One glutamate stands out on this target's helical surface: a negative charge within reach of two of the binder's heavy-chain loops, beside leucines that offer a greasy patch and lysines that offer the opposite charge. The target is a bacterial regulatory protein of the TetR family, from Erwiniaceae, and the sequence shown may be one domain of it. The binder is an antibody Fv, a heavy-chain and a light-chain variable domain. Everything said here about structure and binding is inferred by computation; none of it has been observed in an experiment. Residues are numbered sequentially along each chain as shown.

Target: MKIPDQPAATEKPKGRPRSFDRDKALLKALDLFWRKGFEPASVAELCAAMEINPPSLYSAFGNKAKLFLEAVNYYETKYWKATWLRLDETQDIGEAIEGFFSEAADILLSPSAPCGCMVVLAAINVSAESTDVVRAVSVLRQEGKDLFEKRLVRAVQEKQLPADTNTVALATVLNTLLEGMSIEAKDGATLQSLKLIGQHATRLLHPLTIRN

Starting design: VH: QVQLTESGPGLVAPSQSLSITCTVSGFFFIFTEFHWVRQPPGKGLEWLVVIEDDDDKYYNSALKSRLSISKDNSKSQVFLKMNSLQTDDTAMYYCARSLTYLYWGQGTTLTVSS VL: DIELTQSPATLSVTPGDSVSLSCRASQSVDFELHWYQQKSHESPRLLIKYTTVLQSGIPSRFSGSGSGTDFTLSINSVETEDFGMYFCQQSYSKPLTFGGGTKLEIK

Backbone model:
């Protein structure tokens, strides 16, 4: 029986030891959550995708729920923050709404990412026991409606929309349309068809004429 | 629904420092600002400080030299520190979260007394 | 800093009366004016956001109007639960500022 070779005495590289690249690991976790959802993504699968072990995951991120919420925050910042800013900054309400949904189509079908909105898709089937995740997703969805509502109230004040516009209802309709586009993207919608949805979204700003 | 819960020391002697923690449910960072506002007994509301989602900070100019704000995203917590307390710093201290309008916490009472 | 001046400081009314509370800004705050109710020993409660938008769960007897520098909170047919303090708040610029409040009390 051969005696195992002693590890060679090797010079350690100068400088501090590297553990793992936290940002790279977060992006791997984001991709897995985006593809599988929060509940189906196991800690074992997350660790494999992130190329770390479970103790490193818990040490760096706390737990699966906190890891998911950090990934959500990264996703919203990277993919959506600028688009929400342009909704606020664009002077004409028609251009603001059409531009928002046109950019949403580009985001939902980005060739460098899974199709669809990570938040809509990853959090659809979260168990009641995952209270931090349920609460955070509920807040995020409400904030999307609030951002649409703020923009619509401004349009009413600037007389770009009728004074009697139901801004709460319209904000809810626009947010529902945005969430539905995520499902369309997942189902294989083309970029052209999603952008057509954005063009028609501006018609929601003008109530139909009542006959009689 | 966002929930905010403040915790602090309750009673502090003059000249000492205050440290109050706000614990936030559903901590979400994009466009979210966290504010501290105080209300002396029987008086109006006084805005103290804000921390924005990008960590930019704005202070009540009269109190700026005594105030600091920070947050810890991993703990979903926002911190207020206030130095050189005096008896007129006795107030209810509120944490509030906003996109534009404020969602208020329950508040925590600070009494500065010897 | 944008100053918000509320008037009157106190409003004494009988339940069933309709009232209007005023908030005047020292410069335009556009539509970013919000109204809160505060009862004794409680935190402020949002009533109206963005000048005119009624917060979910707030009775329809509350309404808001105005723009720019002049804003009004209206309560149609005051109920006993409506007595307390009312504050306006602007979010147009930092620092955020509040009105001095209007106390609505029973006559």
């Amino acid at each position: 029986m051969k005696i195992p070779d002693q590890p060679a005495a090797t010079e350690k590289p100068k400088g501090r030891p590297r553990s793992f690249d936290r940002d790279k690991a977060l992006l791997k976790a984001l991709d897995l959550f985006w593809r599988k959802g929060f509940e189906p993504a196991s800690v074992a699968e997350l660790c494999a995708a992130m190329e770390i072990n479970p103790p490193s995951l818990y040490s760096a991120f706390g737990n699966k729920a906190k890891l998911f919420l950090e990934a959500v925050n990264y996703y919203e910042t990277k993919y959506w923050k600028a688009t929400w800013l342009r909704l606020d900054e664009t002077q004409d309400i028609g251009e603001a709404i059409e531009g928002f949904f046109s950019e949403a189509a580009d985001i939902l079908l980005s060739p460098s990412a899974p199709c669809g909105c990570m938040v809509v898709l990853a959090a659809i089937n979260v168990s009641a026991e995952s209270t931090d995740v349920v609460r955070a997703v509920s807040v995020l969805r409400q904030e999307g409606k609030d951002l649409f509502e703020k923009r619509l109230v401004r349009a009413v004040q600037e007389k770009q929309l009728p004074a009697d516009t139901n801004t709460v209802a319209l904000a809810t309709v626009l947010n529902t349309l945005l969430e539905g586009m995520s499902i369309e993207a997942k189902d294989g919608a083309t970029l052209q068809s999603l952008k057509l949805i954005g063009q028609h979204a501006t018609r929601l700003l003008h109530p139909l004429t009542i006959r009689n | 629904q966002v929930q905010l819960t403040e915790s602090g020391p309750g009673l502090v002697a003059p000249s000492q420092s205050l440290s109050i923690t706000c614990t936030v449910s559903g901590f979400f960072f994009i466009f979210t600002e966290f504010h501290w506002v105080r209300q002396p007994p029987g008086k109006g509301l006084e805005w103290l400080v804000v921390i924005e989602d990008d960590d930019d900070k704005y202070y009540n100019s009269a109190l700026k030299s005594r105030l600091s704000i920070s947050k810890d995203n991993s703990k979903s917590q926002v911190f207020l520190k206030m130095n050189s307390l005096q008896t007129d710093d006795t107030a209810m201290y509120y944490c509030a979260r906003s996109l534009t309008y404020l969602y208020w916490g329950q508040g925590t009472t600070l009494t500065v007394s010897s | 800093d944008i100053e918000l001046t509320q008037s009157p400081a106190t409003l004494s009314v009988t339940p069933g009366d309709s009232v209007s509370l005023s908030c005047r800004a020292s410069q335009s705050v556009d539509f970013e004016l919000h109204w809160y109710q505060q009862k004794s020993h409680e935190s402020p409660r949002l009533l109206i956001k963005y000048t005119t938008v009624l917060q979910s769960g707030i009775p329809s007897r509350f309404s808001g109007s105005g723009s720019g520098t002049d804003f009004t909170l209206s309560i149609n047919s005051v109920e006993t639960e409506d007595f307390g303090m009312y504050f306006c708040q602007q979010s147009y610029s930092k620092p955020l500022t509040f009105g001095g409040g209007t106390k609505l009390e029973i006559k």

That glutamate is target Glu143. In the starting model, heavy-chain Arg97 forms a salt bridge with it, while heavy-chain Leu99 packs against it and Leu147. Heavy-chain Phe31 lies over target Lys81, Trp84, Leu85 and Leu147, and heavy-chain Asp53 pairs with Lys81. On the light-chain side, Glu32 forms a salt bridge with target Lys150, Lys49 pairs with Glu149, and Phe31 and Tyr50 pack around Lys150 and Val153. This design is the first baseline.

## Trial 1: heavy-chain F31V, light-chain E32L and Y50R

Together, heavy-chain F31V, light-chain E32L and light-chain Y50R are predicted to diminish binding sharply, so the baseline stays. In the first heavy-chain loop, Val31 keeps Leu85 and Leu147 but loses Lys81 and Trp84. In the light chain, Leu32 gives up the salt bridge with Lys150 and packs on Glu149 and Val153 instead, while Arg50 trades packing on Lys150 and Val153 for salt bridges with Asp146 and Glu149. The whole pose shifts, and heavy-chain Glu33 now pairs with Lys150. A smaller side chain at 31 and a leucine that cannot answer a lysine's charge may both contribute, but the trial does not separate the three substitutions.

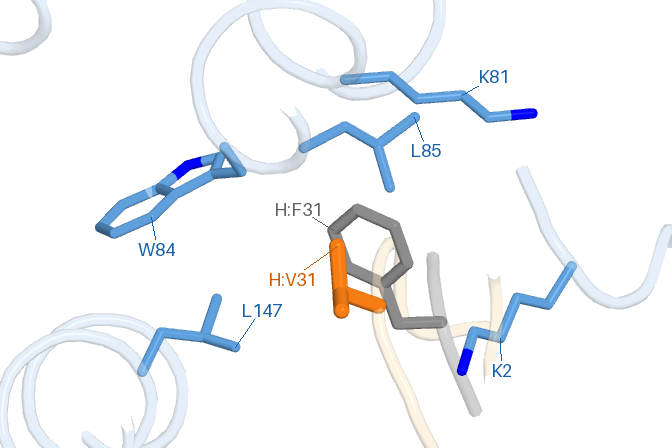
Close-up of heavy-chain F31V near target Lys81, Trp84, Leu85 and Leu147, with the old side chain in gray, the new one in orange and the target's residues in blue. Here and below, any dashes link polar atoms that lie close in one sampled model; the text goes by what most predictions agree on, which may be fewer bonds.

## Trial 2: heavy-chain F29S and D53Y, light-chain K94Y

With heavy-chain F29S, heavy-chain D53Y and light-chain K94Y, predicted affinity increases, and this variant becomes the baseline. Phe29 had packed on target Asn73; Ser29 hydrogen-bonds to Glu143. In the second heavy-chain loop, Tyr53 packs on Asn73 where Asp53 had paired with Lys81. Nearby, heavy-chain Phe27 now reaches Ala136 and Leu140. Light-chain residue 94 has no steady target contact before or after. A small polar serine suits a glutamate neighbor, which may help, though the credit cannot be divided among the substitutions.

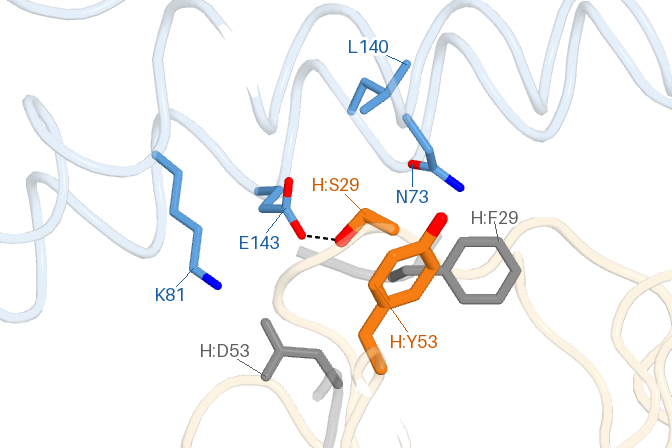
Close-up of heavy-chain F29S and D53Y near target Asn73, Lys81, Leu140 and Glu143.

## Trial 3: heavy-chain F31H

The single substitution F31H in the heavy chain leaves predicted affinity about level, and the baseline is kept. His31 still packs on target Trp84 and Leu147, but exchanges Lys81 for Glu143. Heavy-chain Tyr53 also gains a hydrogen bond to Asn73. Histidine is aromatic too, which plausibly lets it stand in for phenylalanine here.

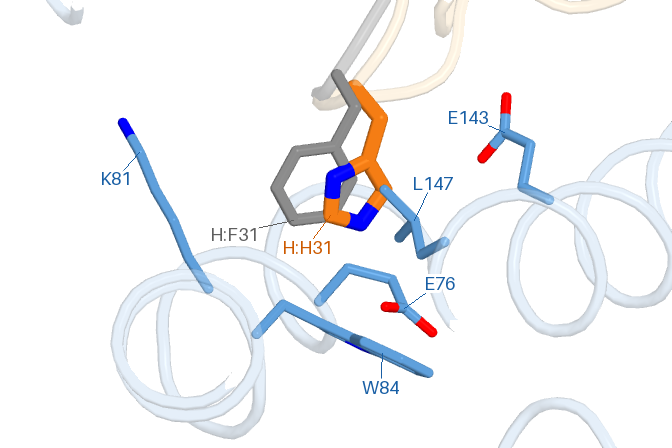
Close-up of heavy-chain F31H near target Glu76, Lys81, Trp84, Glu143 and Leu147.

## Trial 4: heavy-chain F28S, F31N and Y53H

Three heavy-chain substitutions, F28S, F31N and Y53H, are together predicted to impair binding severely; the baseline does not change. Before them, Phe28 hydrogen-bonds to target Asn73 through its backbone, Phe31 packs on Lys81, Trp84 and Leu147, and Tyr53 packs on Asn73. The variant's modelled placement is too uncertain for its new contacts to be read. Asparagine lacks the aromatic surface of Phe31, a possible factor, but no one substitution can be blamed.

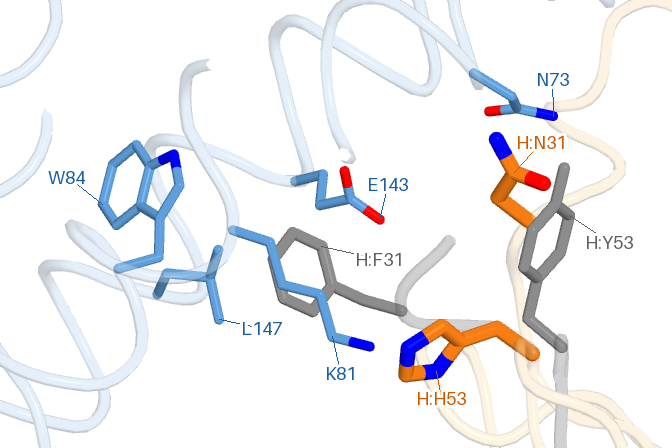
Close-up of heavy-chain F31N and Y53H, with the variant laid onto the earlier design's pose, near target Asn73, Lys81, Trp84, Glu143 and Leu147.

## Trial 5: heavy-chain F31R

Heavy-chain F31R is predicted to improve binding, and it is carried forward as the new baseline. Phe31 had packed on target Lys81, Trp84 and Leu147. Arg31 instead forms salt bridges with Glu76 and Glu143 while still packing on Glu143 and Leu147; heavy-chain Leu99 loses its contact with Leu147. The likely benefit is a positive charge placed between two acidic residues.

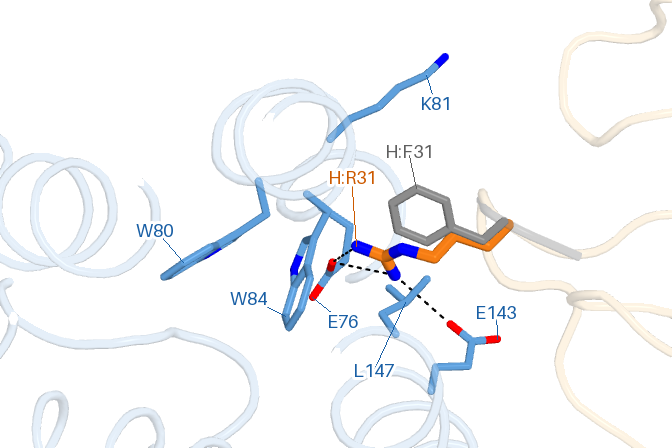
Close-up of heavy-chain F31R near target Glu76, Lys81, Trp84, Glu143 and Leu147.

## Trial 6: heavy-chain R31T and F34I, light-chain T52N

Heavy-chain R31T and F34I, combined with light-chain T52N, are predicted to diminish binding by a wide margin, and the baseline holds. Thr31 keeps only a hydrogen bond to target Glu143 in place of Arg31's two salt bridges and its packing. Heavy-chain residue 34 has no steady target contact in either version, and light-chain Asn52 makes only a marginal approach to Gln157. Threonine has neither arginine's charge nor an aromatic ring, which may matter at 31, but the other two substitutions could also contribute.

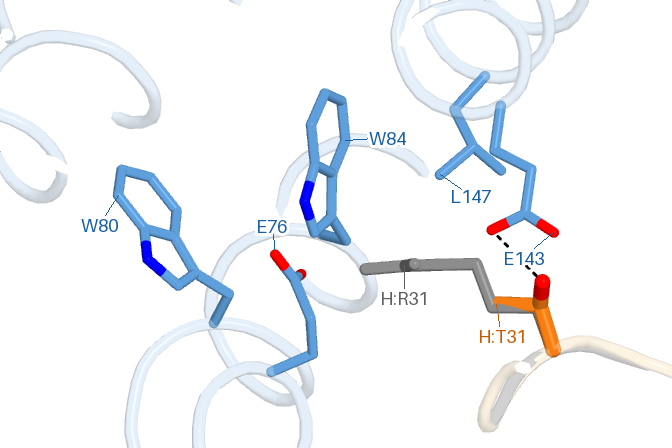
Close-up of heavy-chain R31T near target Glu76, Trp84, Glu143 and Leu147.

## Trial 7: heavy-chain T32K

For heavy-chain T32K, predicted affinity decreases greatly, so the baseline remains. Thr32, in the first heavy-chain loop, makes only slight contact with target Glu143. With Lys32, the model no longer settles on a trustworthy placement. A lysine might be expected to welcome a glutamate neighbor, so the contacts do not explain this result.

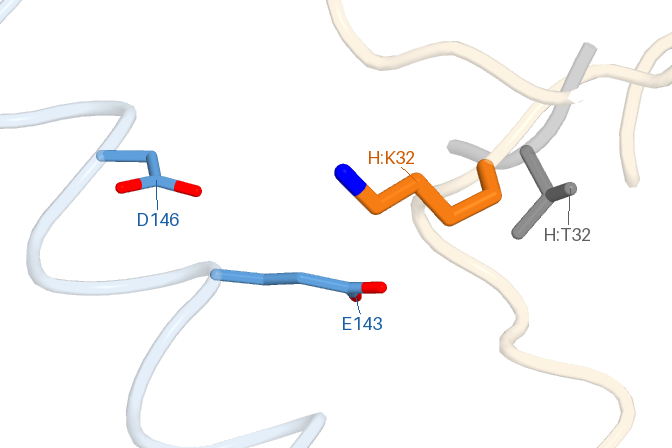
Close-up of heavy-chain T32K near target Glu143 and Asp146.

## Trial 8: light-chain V53L

Light-chain V53L is predicted to impair binding, and the baseline is not replaced. Val53, in the second light-chain loop, sits lightly against target Glu149, Val153, Thr167 and Val168. Leu53 packs more firmly on Glu149 and Val153, but no longer touches Thr167 or Val168. Firmer packing would usually seem favorable, so the contacts leave the loss largely unexplained.

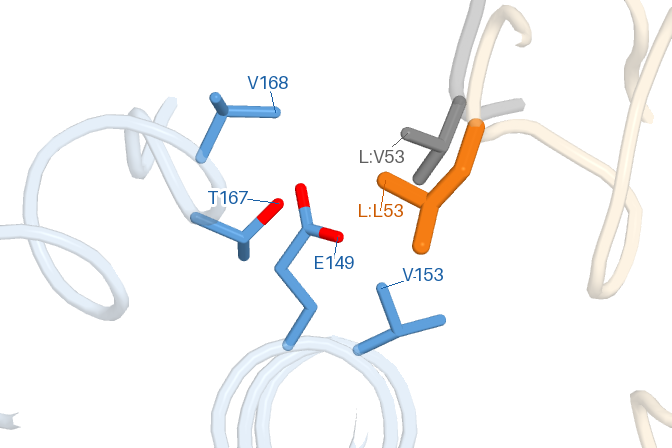
Close-up of light-chain V53L near target Glu149, Val153, Thr167 and Val168.

## Trial 9: heavy-chain G26T

Heavy-chain G26T is predicted to boost binding and becomes the baseline. Gly26, at the start of the first heavy-chain loop, has no steady target contact; Thr26 packs on target Arg135 and Val139. Heavy-chain Ile30 also comes to pack on Thr77, while Arg31 keeps its salt bridges but loses its packing on Glu143. The probable gain is simple: a side chain now covers surface that glycine cannot.

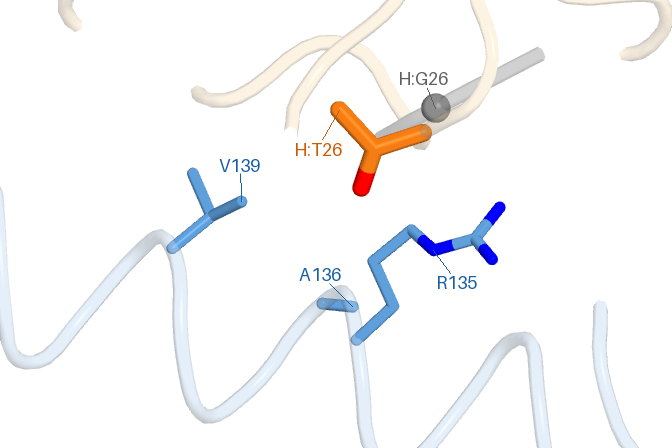
Close-up of heavy-chain G26T near target Arg135, Ala136 and Val139.

## Trial 10: heavy-chain R31F

Returning phenylalanine to heavy-chain position 31, R31F leaves predicted binding essentially unchanged, and the baseline stands. The salt bridges with target Glu76 and Glu143 disappear, and Phe31 packs on Lys81 and Trp84. Light-chain Asp30 also comes near Glu158, a like charge. In this background, aromatic packing seems able to offset the lost charge pairs, so the advantage of arginine seen in trial 5 appears to depend on context.

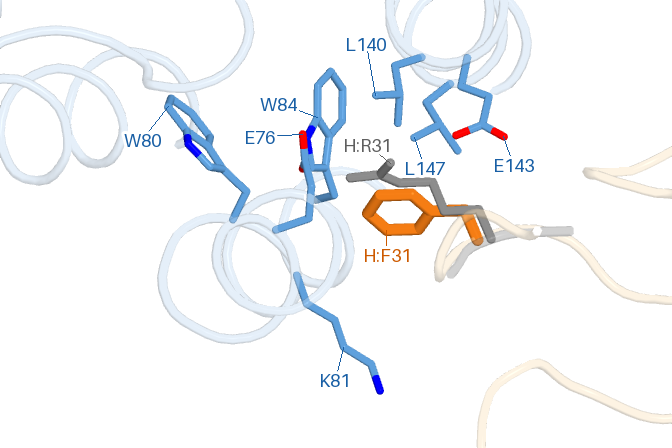
Close-up of heavy-chain R31F near target Glu76, Lys81, Trp84, Glu143 and Leu147.

## Trial 11: heavy-chain Y53Q

Heavy-chain Y53Q makes no real difference to predicted affinity, and the baseline is retained. Tyr53 both packs on and hydrogen-bonds to target Asn73, whereas Gln53 makes no steady contact. Those contacts therefore seem to add little in this background.

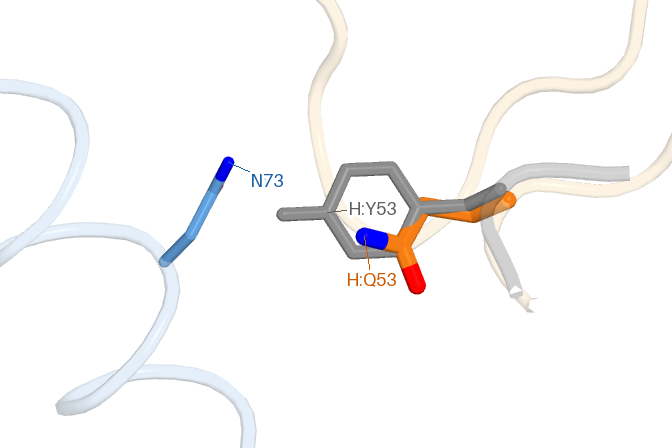
Close-up of heavy-chain Y53Q near target Asn73.

## Trial 12: heavy-chain F28L

With heavy-chain F28L, predicted binding holds steady, as does the baseline. Residue 28 hydrogen-bonds to target Asn73 through its backbone either way, which may be why the change of side chain matters little. Ile30 adds a backbone hydrogen bond to Asn73, and Arg31 again packs on Glu143.

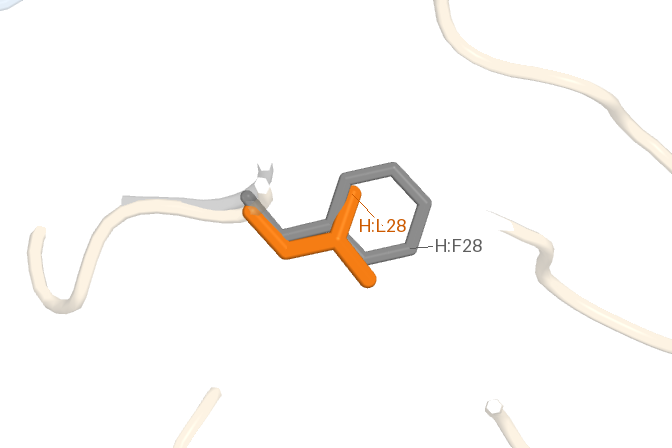
Close-up of heavy-chain F28L, with no target residue close enough to be drawn.

## Trial 13: heavy-chain F28H and R97H, light-chain K49H

Heavy-chain F28H and R97H, together with light-chain K49H, are predicted to diminish binding drastically; the baseline is unaltered. Two salt bridges are at stake: Arg97 with target Glu143, and Lys49 with Glu149. Phe28's backbone bond to Asn73 is the third contact involved. No reliable placement emerges for the variant. Histidine is a weaker source of positive charge than arginine or lysine, a plausible factor, but the three effects remain entangled.

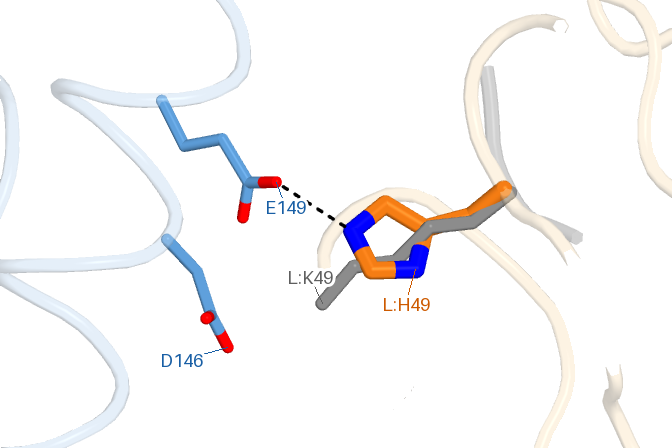
Close-up of light-chain K49H near target Asp146 and Glu149.

## Trial 14: heavy-chain F27H

Heavy-chain F27H is predicted to leave binding nearly the same, and the baseline is not displaced. Phe27 packs on target Leu69, Asn73, Ala136 and Leu140. His27 keeps Leu69 and Asn73, adding hydrogen bonds to the backbone of Leu69 and to Asn73, but loses Ala136 and Leu140. The new polar contacts may compensate for the lost greasy ones.

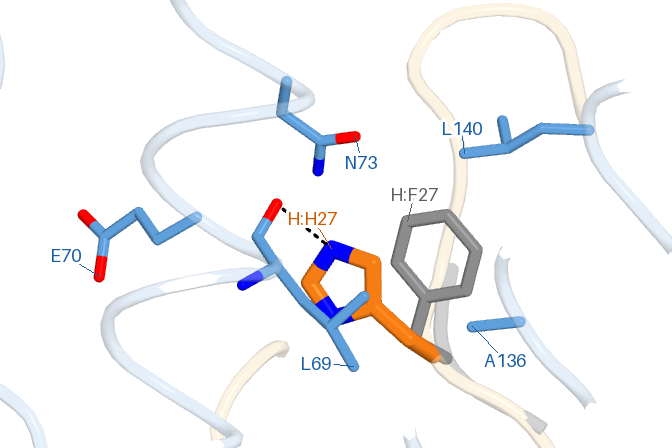
Close-up of heavy-chain F27H near target Leu69, Asn73, Ala136 and Leu140.

## The overall best

The best design is the one set in trial 9, with a large predicted improvement over the start.

Final design: VH: QVQLTESGPGLVAPSQSLSITCTVSTFFSIRTEFHWVRQPPGKGLEWLVVIEYDDDKYYNSALKSRLSISKDNSKSQVFLKMNSLQTDDTAMYYCARSLTYLYWGQGTTLTVSS VL: DIELTQSPATLSVTPGDSVSLSCRASQSVDFELHWYQQKSHESPRLLIKYTTVLQSGIPSRFSGSGSGTDFTLSINSVETEDFGMYFCQQSYSYPLTFGGGTKLEIK

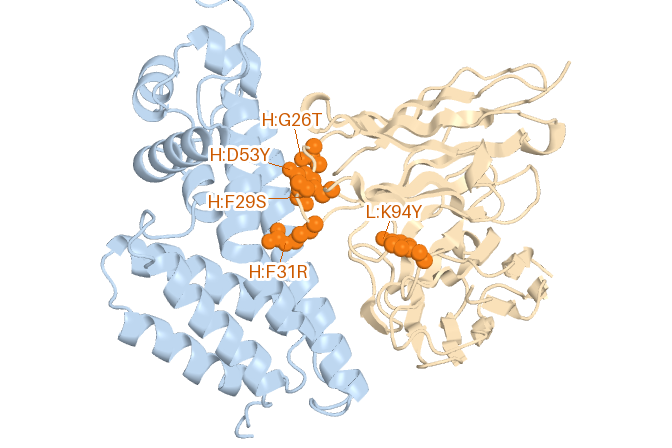
The whole final complex, with the target in pale blue, the binder in pale orange and the side chains that differ from the start as orange spheres.

## What this target wants from a binder

The predictions favor a first heavy-chain loop that lies closely along the target's helices. At heavy-chain 26, threonine is favored over glycine, covering Arg135 and Val139. Position 27 accepts phenylalanine or histidine, both of which reach Leu69 and Asn73. Position 28 accepts phenylalanine or leucine; serine and histidine appear there only in losing combinations, so their own effects are unknown.

Heavy-chain 31 favors either arginine, to meet Glu76 and Glu143, or an aromatic side chain, to pack near Trp84. Valine, asparagine and threonine are best treated with caution there, although each was tried only alongside other substitutions. Position 53 of the heavy chain is more forgiving, with tyrosine and glutamine about equal.

Opposite charges appear worth keeping: heavy-chain Arg97 for Glu143, light-chain Lys49 for Glu149 and light-chain Glu32 for Lys150. None of these was replaced alone, so their individual weight is uncertain. The clearest single substitutions to avoid are lysine at heavy-chain 32 and, less severely, leucine at light-chain 53, even though the contacts explain neither well.